Designing a minibinder against an archaeal CheD

A binder for this site has to cover exposed nonpolar side chains without leaving the backbone groups and charges among them stripped of water and unpaired. The target is the probable chemoreceptor glutamine deamidase CheD from a Thermoprotei archaeon, and the site spans loops, strands and short stretches of helix. Every structure and every statement about binding here comes from computational prediction, not from measurement.

Target sequence: MKQYLKLRRLTNSVEINEVRRGSVVVGIGGYAIDKSPTKIATWALGSCVAIIFYDPYTSTGTLAHSLLPRPLRGVDLPTKYVSTAIPYLLRKFKALGIPPRRLQSALIGGANILQLDNGPNIGRSNVDKARLLLKKLSIPIVAIDVGGTSGRNVVLDLSTGTVYVWYTRSTFTAFSHRFKR

Starting binder: MKKFFKSLIETLSKLLKELDELEKRTKDPKKAKKAIKLKRFIAIMIFLIRNANSHGEDILFEAALAVIEKAKQTIAQFEMEEEEEREERRRR

The two are predicted to dock like this:
Amino acid sequence: MKQYLKLRRLTNSVEINEVRRGSVVVGIGGYAIDKSPTKIATWALGSCVAIIFYDPYTSTGTLAHSLLPRPLRGVDLPTKYVSTAIPYLLRKFKALGIPPRRLQSALIGGANILQLDNGPNIGRSNVDKARLLLKKLSIPIVAIDVGGTSGRNVVLDLSTGTVYVWYTRSTFTAFSHRFKR
Amino acid sequence: MKKFFKSLIETLSKLLKELDELEKRTKDPKKAKKAIKLKRFIAIMIFLIRNANSHGEDILFEAALAVIEKAKQTIAQFEMEEEEEREERRRR
Repeated sequence: MKQYLKLRRLTNSVEINEVRRGSVVVGIGGYAIDKSPTKIATWALGSCVAIIFYDPYTSTGTLAHSLLPRPLRGVDLPTKYVSTAIPYLLRKFKALGIPPRRLQSALIGGANILQLDNGPNIGRSNVDKARLLLKKLSIPIVAIDVGGTSGRNVVLDLSTGTVYVWYTRSTFTAFSHRFKR
Repeated sequence: MKKFFKSLIETLSKLLKELDELEKRTKDPKKAKKAIKLKRFIAIMIFLIRNANSHGEDILFEAALAVIEKAKQTIAQFEMEEEEEREERRRR
């Protein structure tokens, strides 16, 4: 049976707890690559974007937690920046014998959480950079849950090819009210 | 870049309050120590932003974003663990 990448948004706390248990958690600028039946997770995506690649033939996938669209100075971690993360991850898949043409992608996050006065929308910039590069590389984006003002939690379940997304509980909503109060 | 610093300080200050609340309500000493450590990092970040000159503003901006994201991730993890603990108690 061929598994394709798909997205489910969750709101039920029992299901959320079941989905998050046993996940390998990646932090800011980090990533993991693994095979079924691993679950890879990242928490509290604000303006950051999670970049997911999935090979439905081997059930191999990655989740990277990127902070900025491109480096401001040097590159300390390739997956910290969208512009360096995507080519870096593709090289990792090639080393595993997985050609880029087999990959499906998903983009999660990129919210306007910080709401910088007259400043850049970092979330939109991260998403725009990712879309541009993936289009140039002919890698389909088959699941998208981006933008808005809500933070996101993400679990990639490699056993089913499912990307689970649910909103963070309260912290980011409180920040969005600063200019109204 | 100085106009963005006000918004960063406001965000960092709110995260301090949230971490303080988590520190006070948790019964796990490891979580309390992690909250205290993050509060110290945030306080240092606020001090550096308030005292920033025109040089190094890009470095401070990137560092502040990373601290904000780390604090949010830590808060989210603690809150999900609290919900899981409540769920486990209901099953007993």

The 92-residue binder meets the target with its first and third helices. Each mutant is made from, and compared with, the best design so far, called the parent sequence. Mutations are always in the binder.

Mutant 1. What happens when Lys14Arg in helix 1 is combined with Met80Ile in helix 3? Prediction: The pair is predicted to impair binding. Position 14 has no steady contact with either side chain. Met80 lies against target Arg20, Trp43 and Trp166, whereas isoleucine loses Trp166, although it adds a backbone hydrogen bond to Arg20. Binder Gln73 also loses its packing on target Trp43, and binder Glu84 its salt bridge to target Arg21. The shorter, branched side chain may lack the necessary reach, but it is not tested alone. The parent sequence stays.

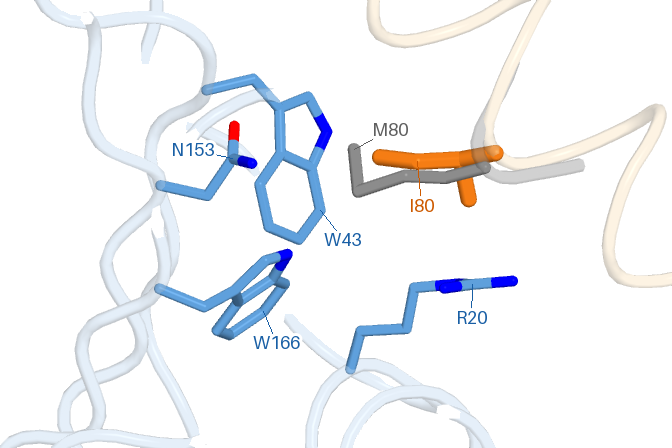
Met80Ile beside target Arg20, Trp43, Asn153 and Trp166, with the old side chain gray, the new one orange and target residues blue. Dashes in these pictures mark polar contacts in a single prediction; the description keeps to bonds found in a majority of the models.

Mutant 2. What is the effect of Phe61Tyr in helix 3? Prediction: This mutation is predicted to destabilize the complex severely and is discarded. Phe61 rests on target Leu116 and Ile122, but with tyrosine the binder has no reliable placement. The only addition is a hydroxyl group, which suggests that this nonpolar patch offers it either no room or no hydrogen-bond partner.

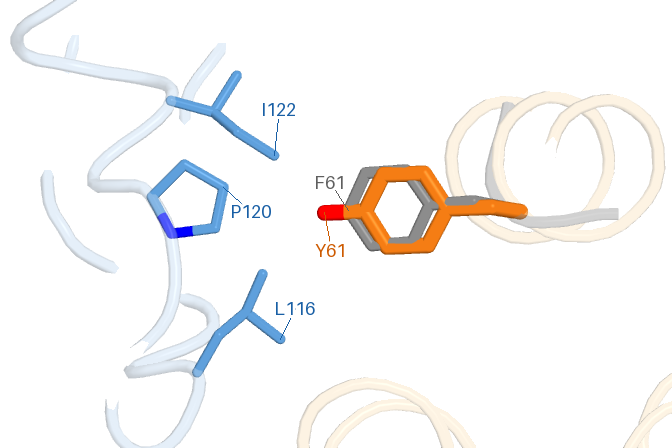
Phe61Tyr overlaid on the parent's pose, with target Leu116, Pro120 and Ile122.

Mutant 3. How do Leu65Trp and Glu79Tyr, both in helix 3, fare together? Prediction: Binding is predicted to stay about the same, so neither is kept. Leu65 touches target Ile122; tryptophan extends to Ser47, Leu67, Leu114 and Leu116 as well, and hydrogen-bonds to Ser47. Tyr79 leans on target Arg169, which the glutamate only grazes. Binder Gln73 gains contacts around target Ile28, Trp43 and Ala44, while binder Glu84 loses its salt bridge to target Arg21. A broader interface need not be a better one.

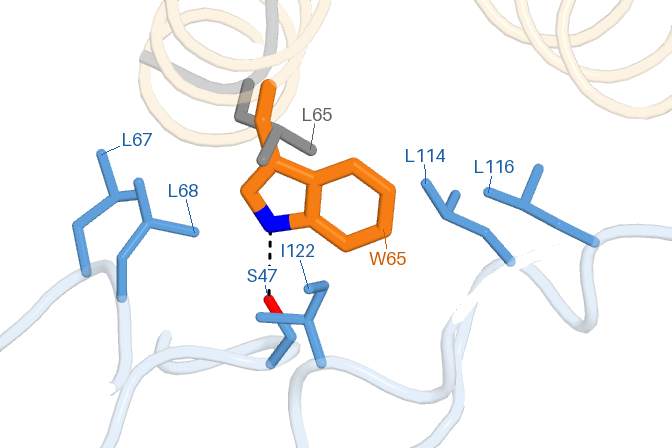
Leu65Trp among target Ser47, Leu67, Leu68, Leu114, Leu116 and Ile122.

Mutant 4. What does Gln77Tyr do in helix 3? Prediction: It is predicted to impair binding and is not retained. Gln77 both lies against target Trp43 and hydrogen-bonds to it. Tyrosine merely brushes Trp43 and Arg20, and the binder shifts position. The bulky ring apparently cannot reproduce the close polar fit of the amide.

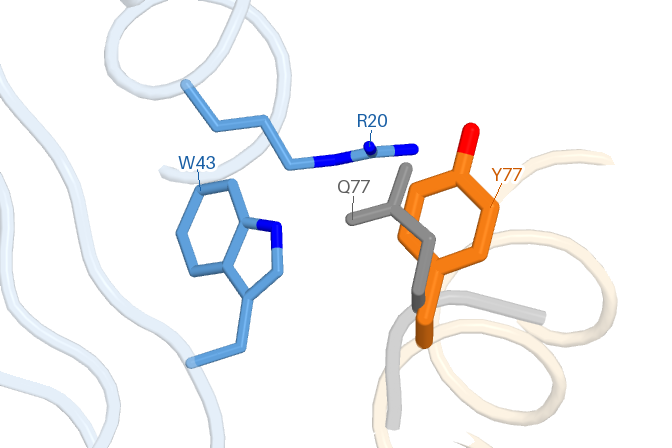
Gln77Tyr near target Arg20 and Trp43.

Mutant 5. What follows from Ser7Gln and Glu18Asp in helix 1? Prediction: The pair is predicted to improve binding greatly, and both enter the parent sequence. Ser7 scarcely reaches target Leu116. Glutamine lies along Leu116 and Asp117 and hydrogen-bonds to the backbone of Gln115 and Asp117, a natural role for an amide facing an exposed loop. In helix 3, Leu65 gains contact with target Leu67, and Gln73 bonds to the backbone of target Trp43. Position 18 has no steady contact before or after, so Gln7 is the likelier cause, though the two are not separated.

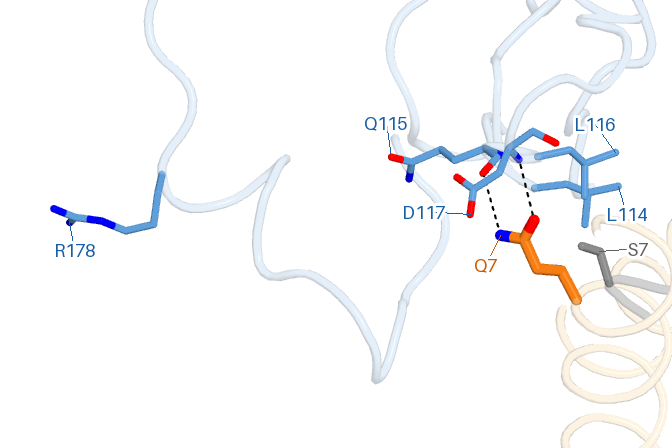
Ser7Gln beside target Leu114, Gln115, Leu116, Asp117 and Arg178.

Mutant 6. How does the complex respond to Phe4Gln and Gln7Glu in helix 1? Prediction: Binding is predicted to be badly impaired, and both are dropped. In the parent sequence, Phe4 covers target Leu116, Gly119 and Pro120, while Gln7 bonds to the same loop. The mutant has no dependable binding geometry. One mutation removes a nonpolar ring, and the other replaces a hydrogen-bond donor with a negative charge near target Asp117. Either could be responsible.

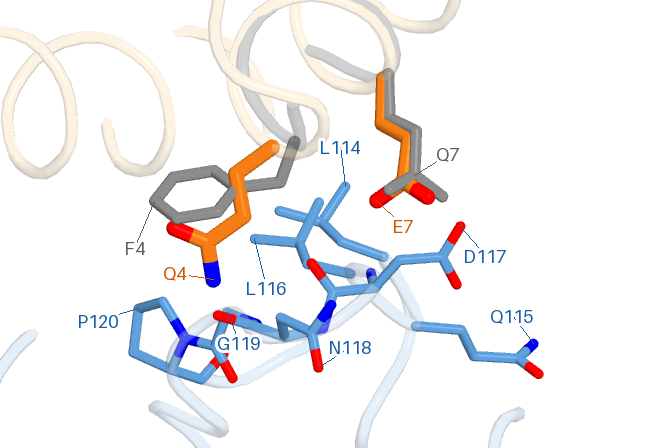
Phe4Gln and Gln7Glu overlaid on the parent's pose, with the target loop from Leu114 to Pro120.

Mutant 7. What comes of Lys70Arg and Met80Arg in helix 3? Prediction: A large destabilization of the complex is predicted, leaving the parent sequence unchanged. Lys70 only skims target Ile28, whereas Met80 sits on target Arg20 and Trp43. The mutant's position on the target is too uncertain to assign new contacts. A positive charge beside Arg20 is a plausible cause, but Lys70Arg cannot be excluded.

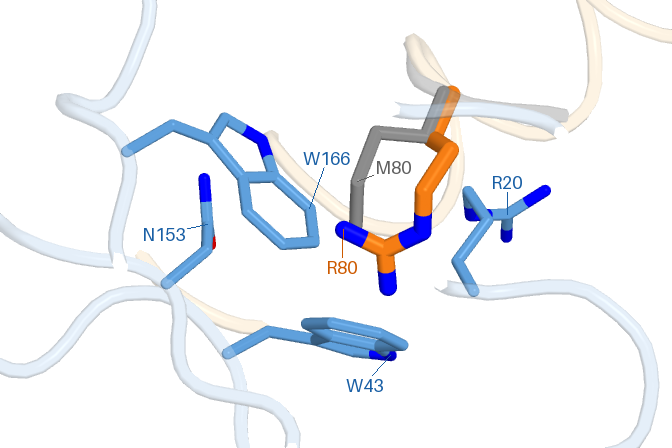
Met80Arg overlaid on the parent's pose, with target Arg20, Trp43, Asn153 and Trp166.

Mutant 8. What is the result of Leu65Lys with Met80Leu in helix 3? Prediction: These mutations are predicted to impair binding sharply and are set aside. Leu65 ordinarily contacts target Leu67 and Ile122, and Met80 contacts target Arg20 and Trp43, but no trustworthy arrangement emerges for the mutant. Burying lysine's charge among aliphatic side chains is probably costly, and leucine may fit less well than unbranched methionine. Their separate effects are unknown.

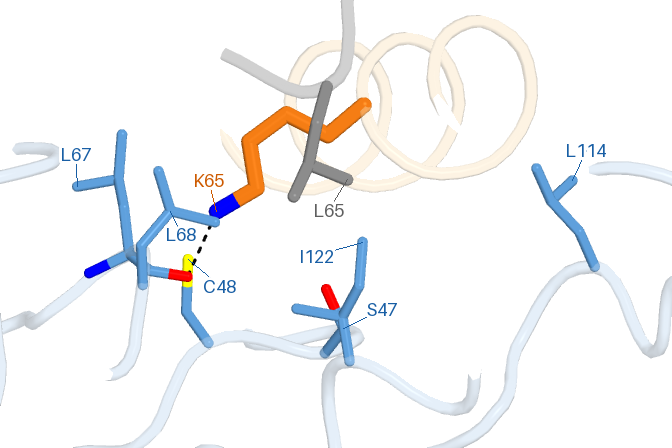
Leu65Lys among target Ser47, Cys48, Leu67, Leu68, Leu114 and Ile122.

Mutant 9. What does Gln73Leu in helix 3 change? Prediction: The mutation is predicted to destabilize the complex strongly and is rejected. Gln73 lies on target Trp43 and hydrogen-bonds to its backbone. Leucine gives up both interactions and touches Ala44 instead. Losing the contact with Trp43 may be the main cost, since the hydrogen bond is not seen in every design that carries glutamine.

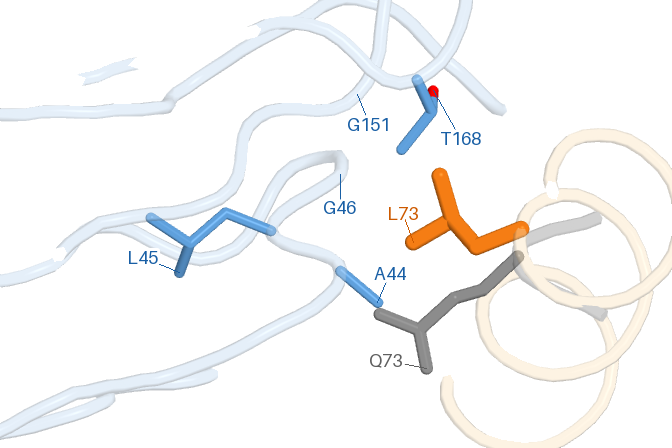
Gln73Leu, with the old binder overlaid on the new pose, near target Ala44, Leu45, Gly46, Gly151 and Thr168.

Mutant 10. What happens with Glu69Asp in helix 3? Prediction: It is predicted to improve binding and joins the parent sequence. Glu69 hydrogen-bonds to the backbone of target Gly46 and Ser47 and to the Ser47 side chain, while touching Gly46, Cys48 and Leu67. Aspartate instead bonds to target His65 and sits against Ile28 and Cys48. Binder Asp58 gains a salt bridge to target Arg73, although binder Leu65, Ile68 and Lys72 lose packing on target Ile122, Leu114 and Ile113, respectively. The charge is unchanged, so the benefit probably lies in where the shorter side chain places its carboxylate.

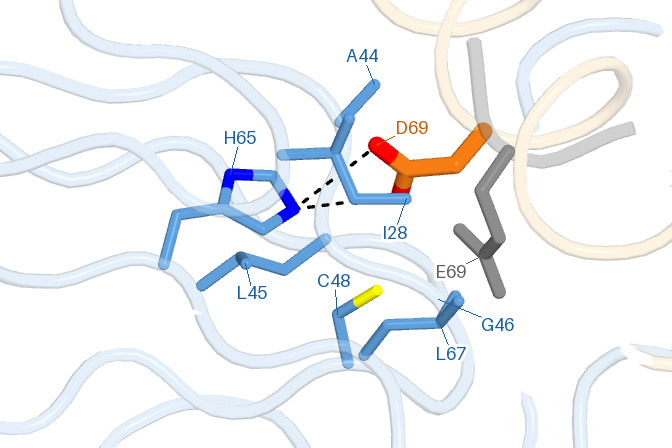
Glu69Asp among target Ile28, Ala44, Leu45, Gly46, Cys48, His65 and Leu67.

Mutant 11. How do Lys72Met and Glu81Asp in helix 3 affect the complex? Prediction: Together they are predicted to stabilize it, and both are carried forward. Lys72 makes only glancing contact with target Ala44, Ile113 and Phe172; methionine, similarly flexible but uncharged, settles against this nonpolar patch. Asp81 forms a salt bridge with target Arg20, which Glu81 hardly reaches. Binder Glu83 also gains contact with target Ser13 and a salt bridge to Arg169. Both mutations make chemical sense, and neither can be credited alone.

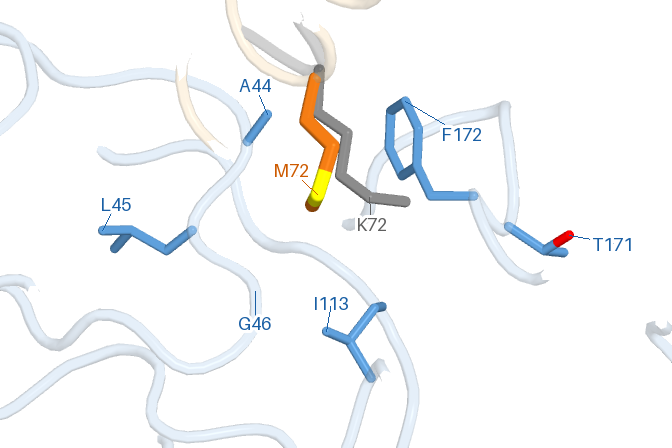
Lys72Met beside target Ala44, Leu45, Gly46, Ile113, Thr171 and Phe172.

Mutant 12. What do Glu62Thr and Arg86Leu in helix 3 do? Prediction: The pair is predicted to leave binding essentially unchanged and is not adopted. Glu62 forms a salt bridge with target Lys80, hydrogen-bonds to Tyr81, and touches Tyr81 and Leu68. Threonine keeps only Leu68, and binder Leu65 loses target Leu67. Leu86 has no steady contact but removes a positive charge near target Arg169. The loss and the relief may cancel, or both may be minor.

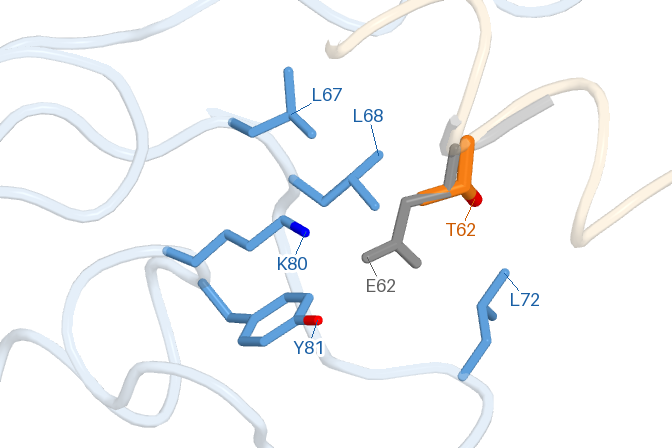
Glu62Thr near target Leu67, Leu68, Leu72, Lys80 and Tyr81.

Mutant 13. What is the outcome of Leu22Gln in helix 1 with Met80Ile in helix 3? Prediction: The combination is predicted to destabilize the complex, so the parent sequence stands. Neither residue at position 22 holds a target contact. Met80 now reaches target Arg20, Trp43, Asn153 and Trp166, with a backbone hydrogen bond to Arg20; isoleucine retains only the packing on Arg20 and Trp43. Elsewhere, binder Glu62 gains target Leu72, and binder Arg91 approaches the like charge of target Arg21. The echo of mutant 1 points toward Met80Ile, though Leu22Gln could affect the binder's own fold.

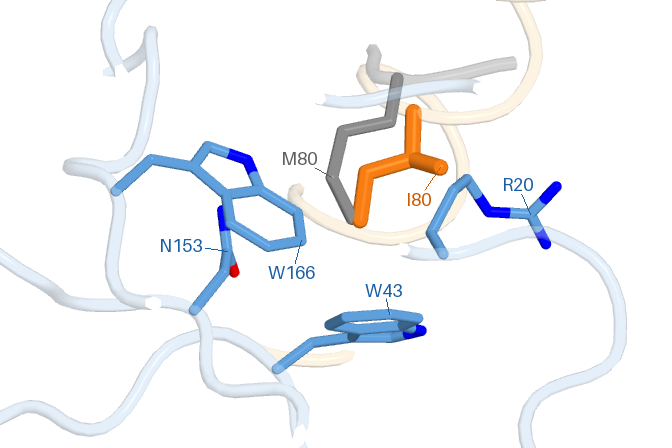
Met80Ile with target Arg20, Trp43, Asn153 and Trp166.

Mutant 14. How does Ala76Thr in helix 3 fare? Prediction: No appreciable change in binding is predicted, and alanine stays. Ala76 is loosely bordered by target Trp43, Ala44, Asn153 and Thr168. Threonine makes firmer contact with Ala44, but binder Met80 loses target Asn153. The added bulk seems to trade one contact for another.

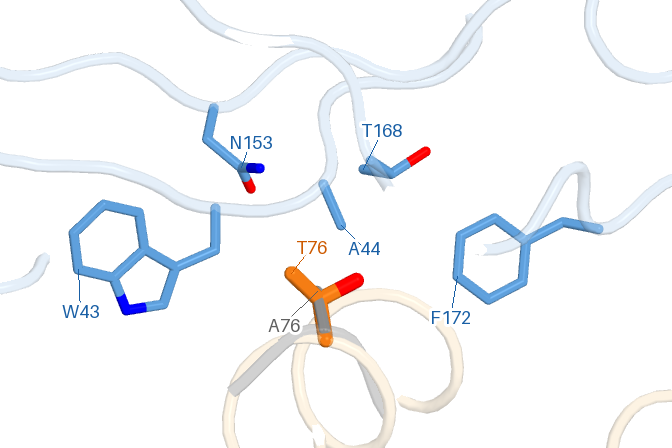
Ala76Thr among target Trp43, Ala44, Asn153, Thr168 and Phe172.

Mutant 15. What follows from Gln73Phe and Arg90Thr in helix 3? Prediction: The complex is predicted to be about as stable as before, and neither is kept. Gln73 here simply rests on target Trp43. Phenylalanine preserves that contact and spreads onto Val25, Val26 and Gly27, while binder Glu62 and Leu65 lose packing on target Tyr81 and Leu67, respectively. Position 90 makes no steady contact either way. Set beside Gln73Leu, this suggests that staying against Trp43 matters more than being polar.

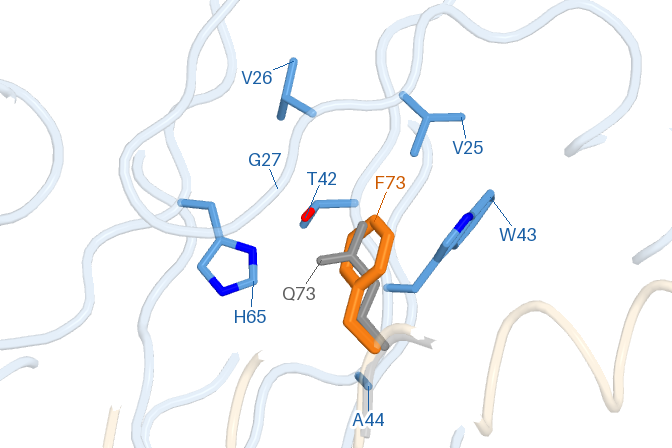
Gln73Phe beside target Val25, Val26, Gly27, Thr42, Trp43, Ala44 and His65.

Mutant 16. What results from Leu65Trp with Glu83Asp in helix 3? Prediction: These mutations are predicted to impair binding and are discarded. Tryptophan adds target Leu114 and Leu116 to leucine's partners, Leu67 and Ile122. However, binder Phe61 loses target Leu116, and binder Gln7 loses its bond to the backbone of target Gln115. Asp83 keeps the salt bridge to target Arg169 but leaves Ser13, while binder Glu79 gains contact with Arg169. Tryptophan may crowd its neighbors here, but it is tolerated in mutant 3, so the cause remains uncertain.

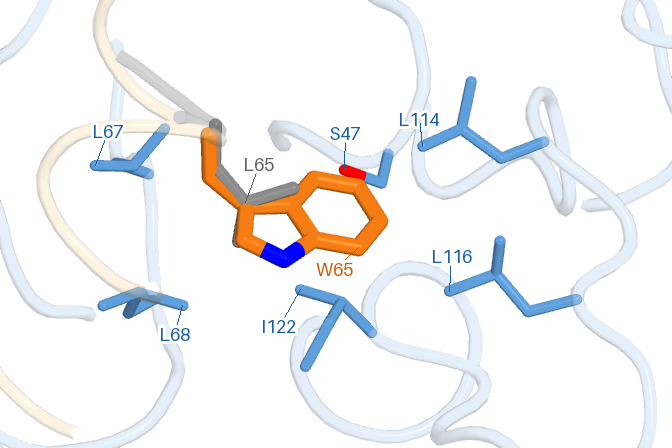
Leu65Trp with target Ser47, Leu67, Leu68, Leu114, Leu116 and Ile122.

Mutant 17. What is the effect of Glu84Tyr in helix 3? Prediction: Binding is predicted to be neither improved nor impaired to any real degree, and glutamate remains. Tyrosine keeps the contact with target Asn17 but gives up salt bridges to Arg20 and Arg21. These ion pairs apparently add little, perhaps because water competes for them at the edge of the interface.

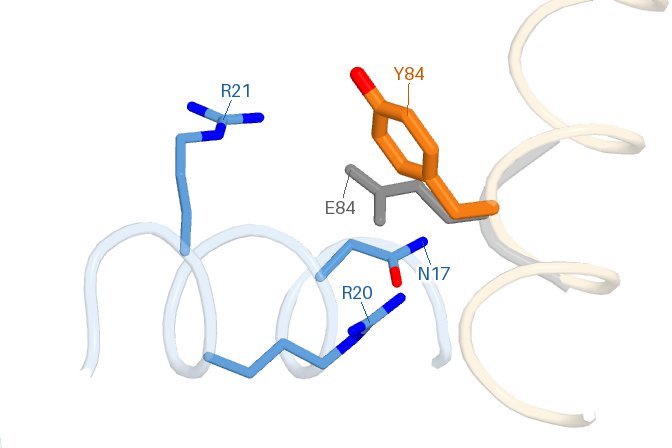
Glu84Tyr near target Asn17, Arg20 and Arg21.

Mutant 18. What do Glu87Lys and Arg91Glu do near the end of helix 3? Prediction: They are predicted to have little effect on the stability of the complex and are not kept. Glu87 lightly touches target Ser13, Val14 and Asn17, whereas lysine hydrogen-bonds to Ser13. Position 91 has no steady partner with either charge. This end of the helix seems permissive.

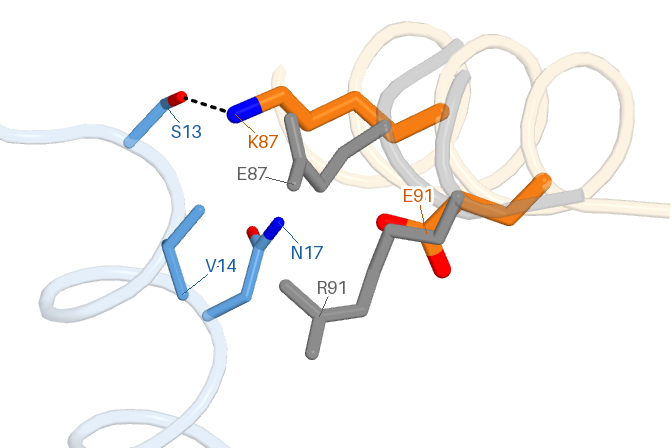
Glu87Lys and Arg91Glu, with target Ser13, Val14 and Asn17.

The best design overall is mutant 11, which carries Ser7Gln, Glu18Asp, Glu69Asp, Lys72Met and Glu81Asp. It is predicted to bind far better than the starting design, and its interface is modelled with confidence.

Final binder: MKKFFKQLIETLSKLLKDLDELEKRTKDPKKAKKAIKLKRFIAIMIFLIRNANSHGEDILFEAALAVIDKAMQTIAQFEMDEEEEREERRRR

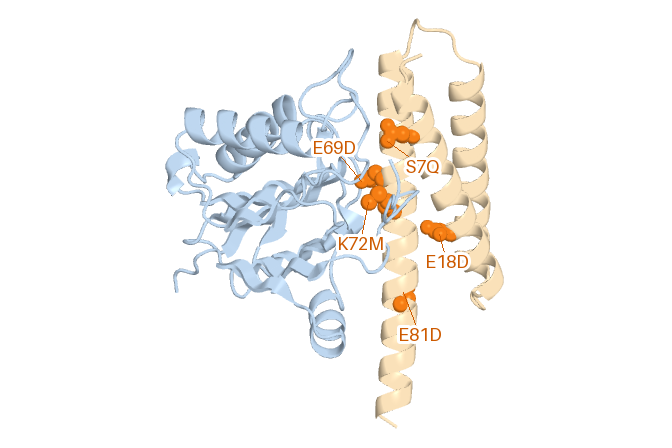
The whole final complex, with the target pale blue, the binder pale orange and side chains that differ from the start as orange spheres.

The predictions favor a binder that engages the target loop around Leu116 with both nonpolar side chains and an amide. Binder Phe4 and Phe61 cover target Leu116 and Pro120, binder Leu65 meets target Leu67 and Ile122, and binder Gln7 bonds to the loop's backbone. Along helix 3, they favor a short acid at position 69 for target His65, a flexible nonpolar residue at 72 for target Ala44, Ile113 and Phe172, and an aspartate at 81 for target Arg20, the last two supported only as a pair. Around target Trp43, they favor glutamine at binder position 73 (phenylalanine is tolerated), glutamine at 77, and methionine at 80, long enough to reach target Trp166.

The changes they most clearly disfavor in the binder are tyrosine at 61 or 77 and leucine at 73. Paired mutations also caution against positive charge at 65 or 80, branched side chains at 80, and a polar residue at 4 together with an acid at 7. Added bulk at 65 or 76 brings no predicted gain, and the charges at 84, 87 and 91 appear to matter much less than the fit at the center.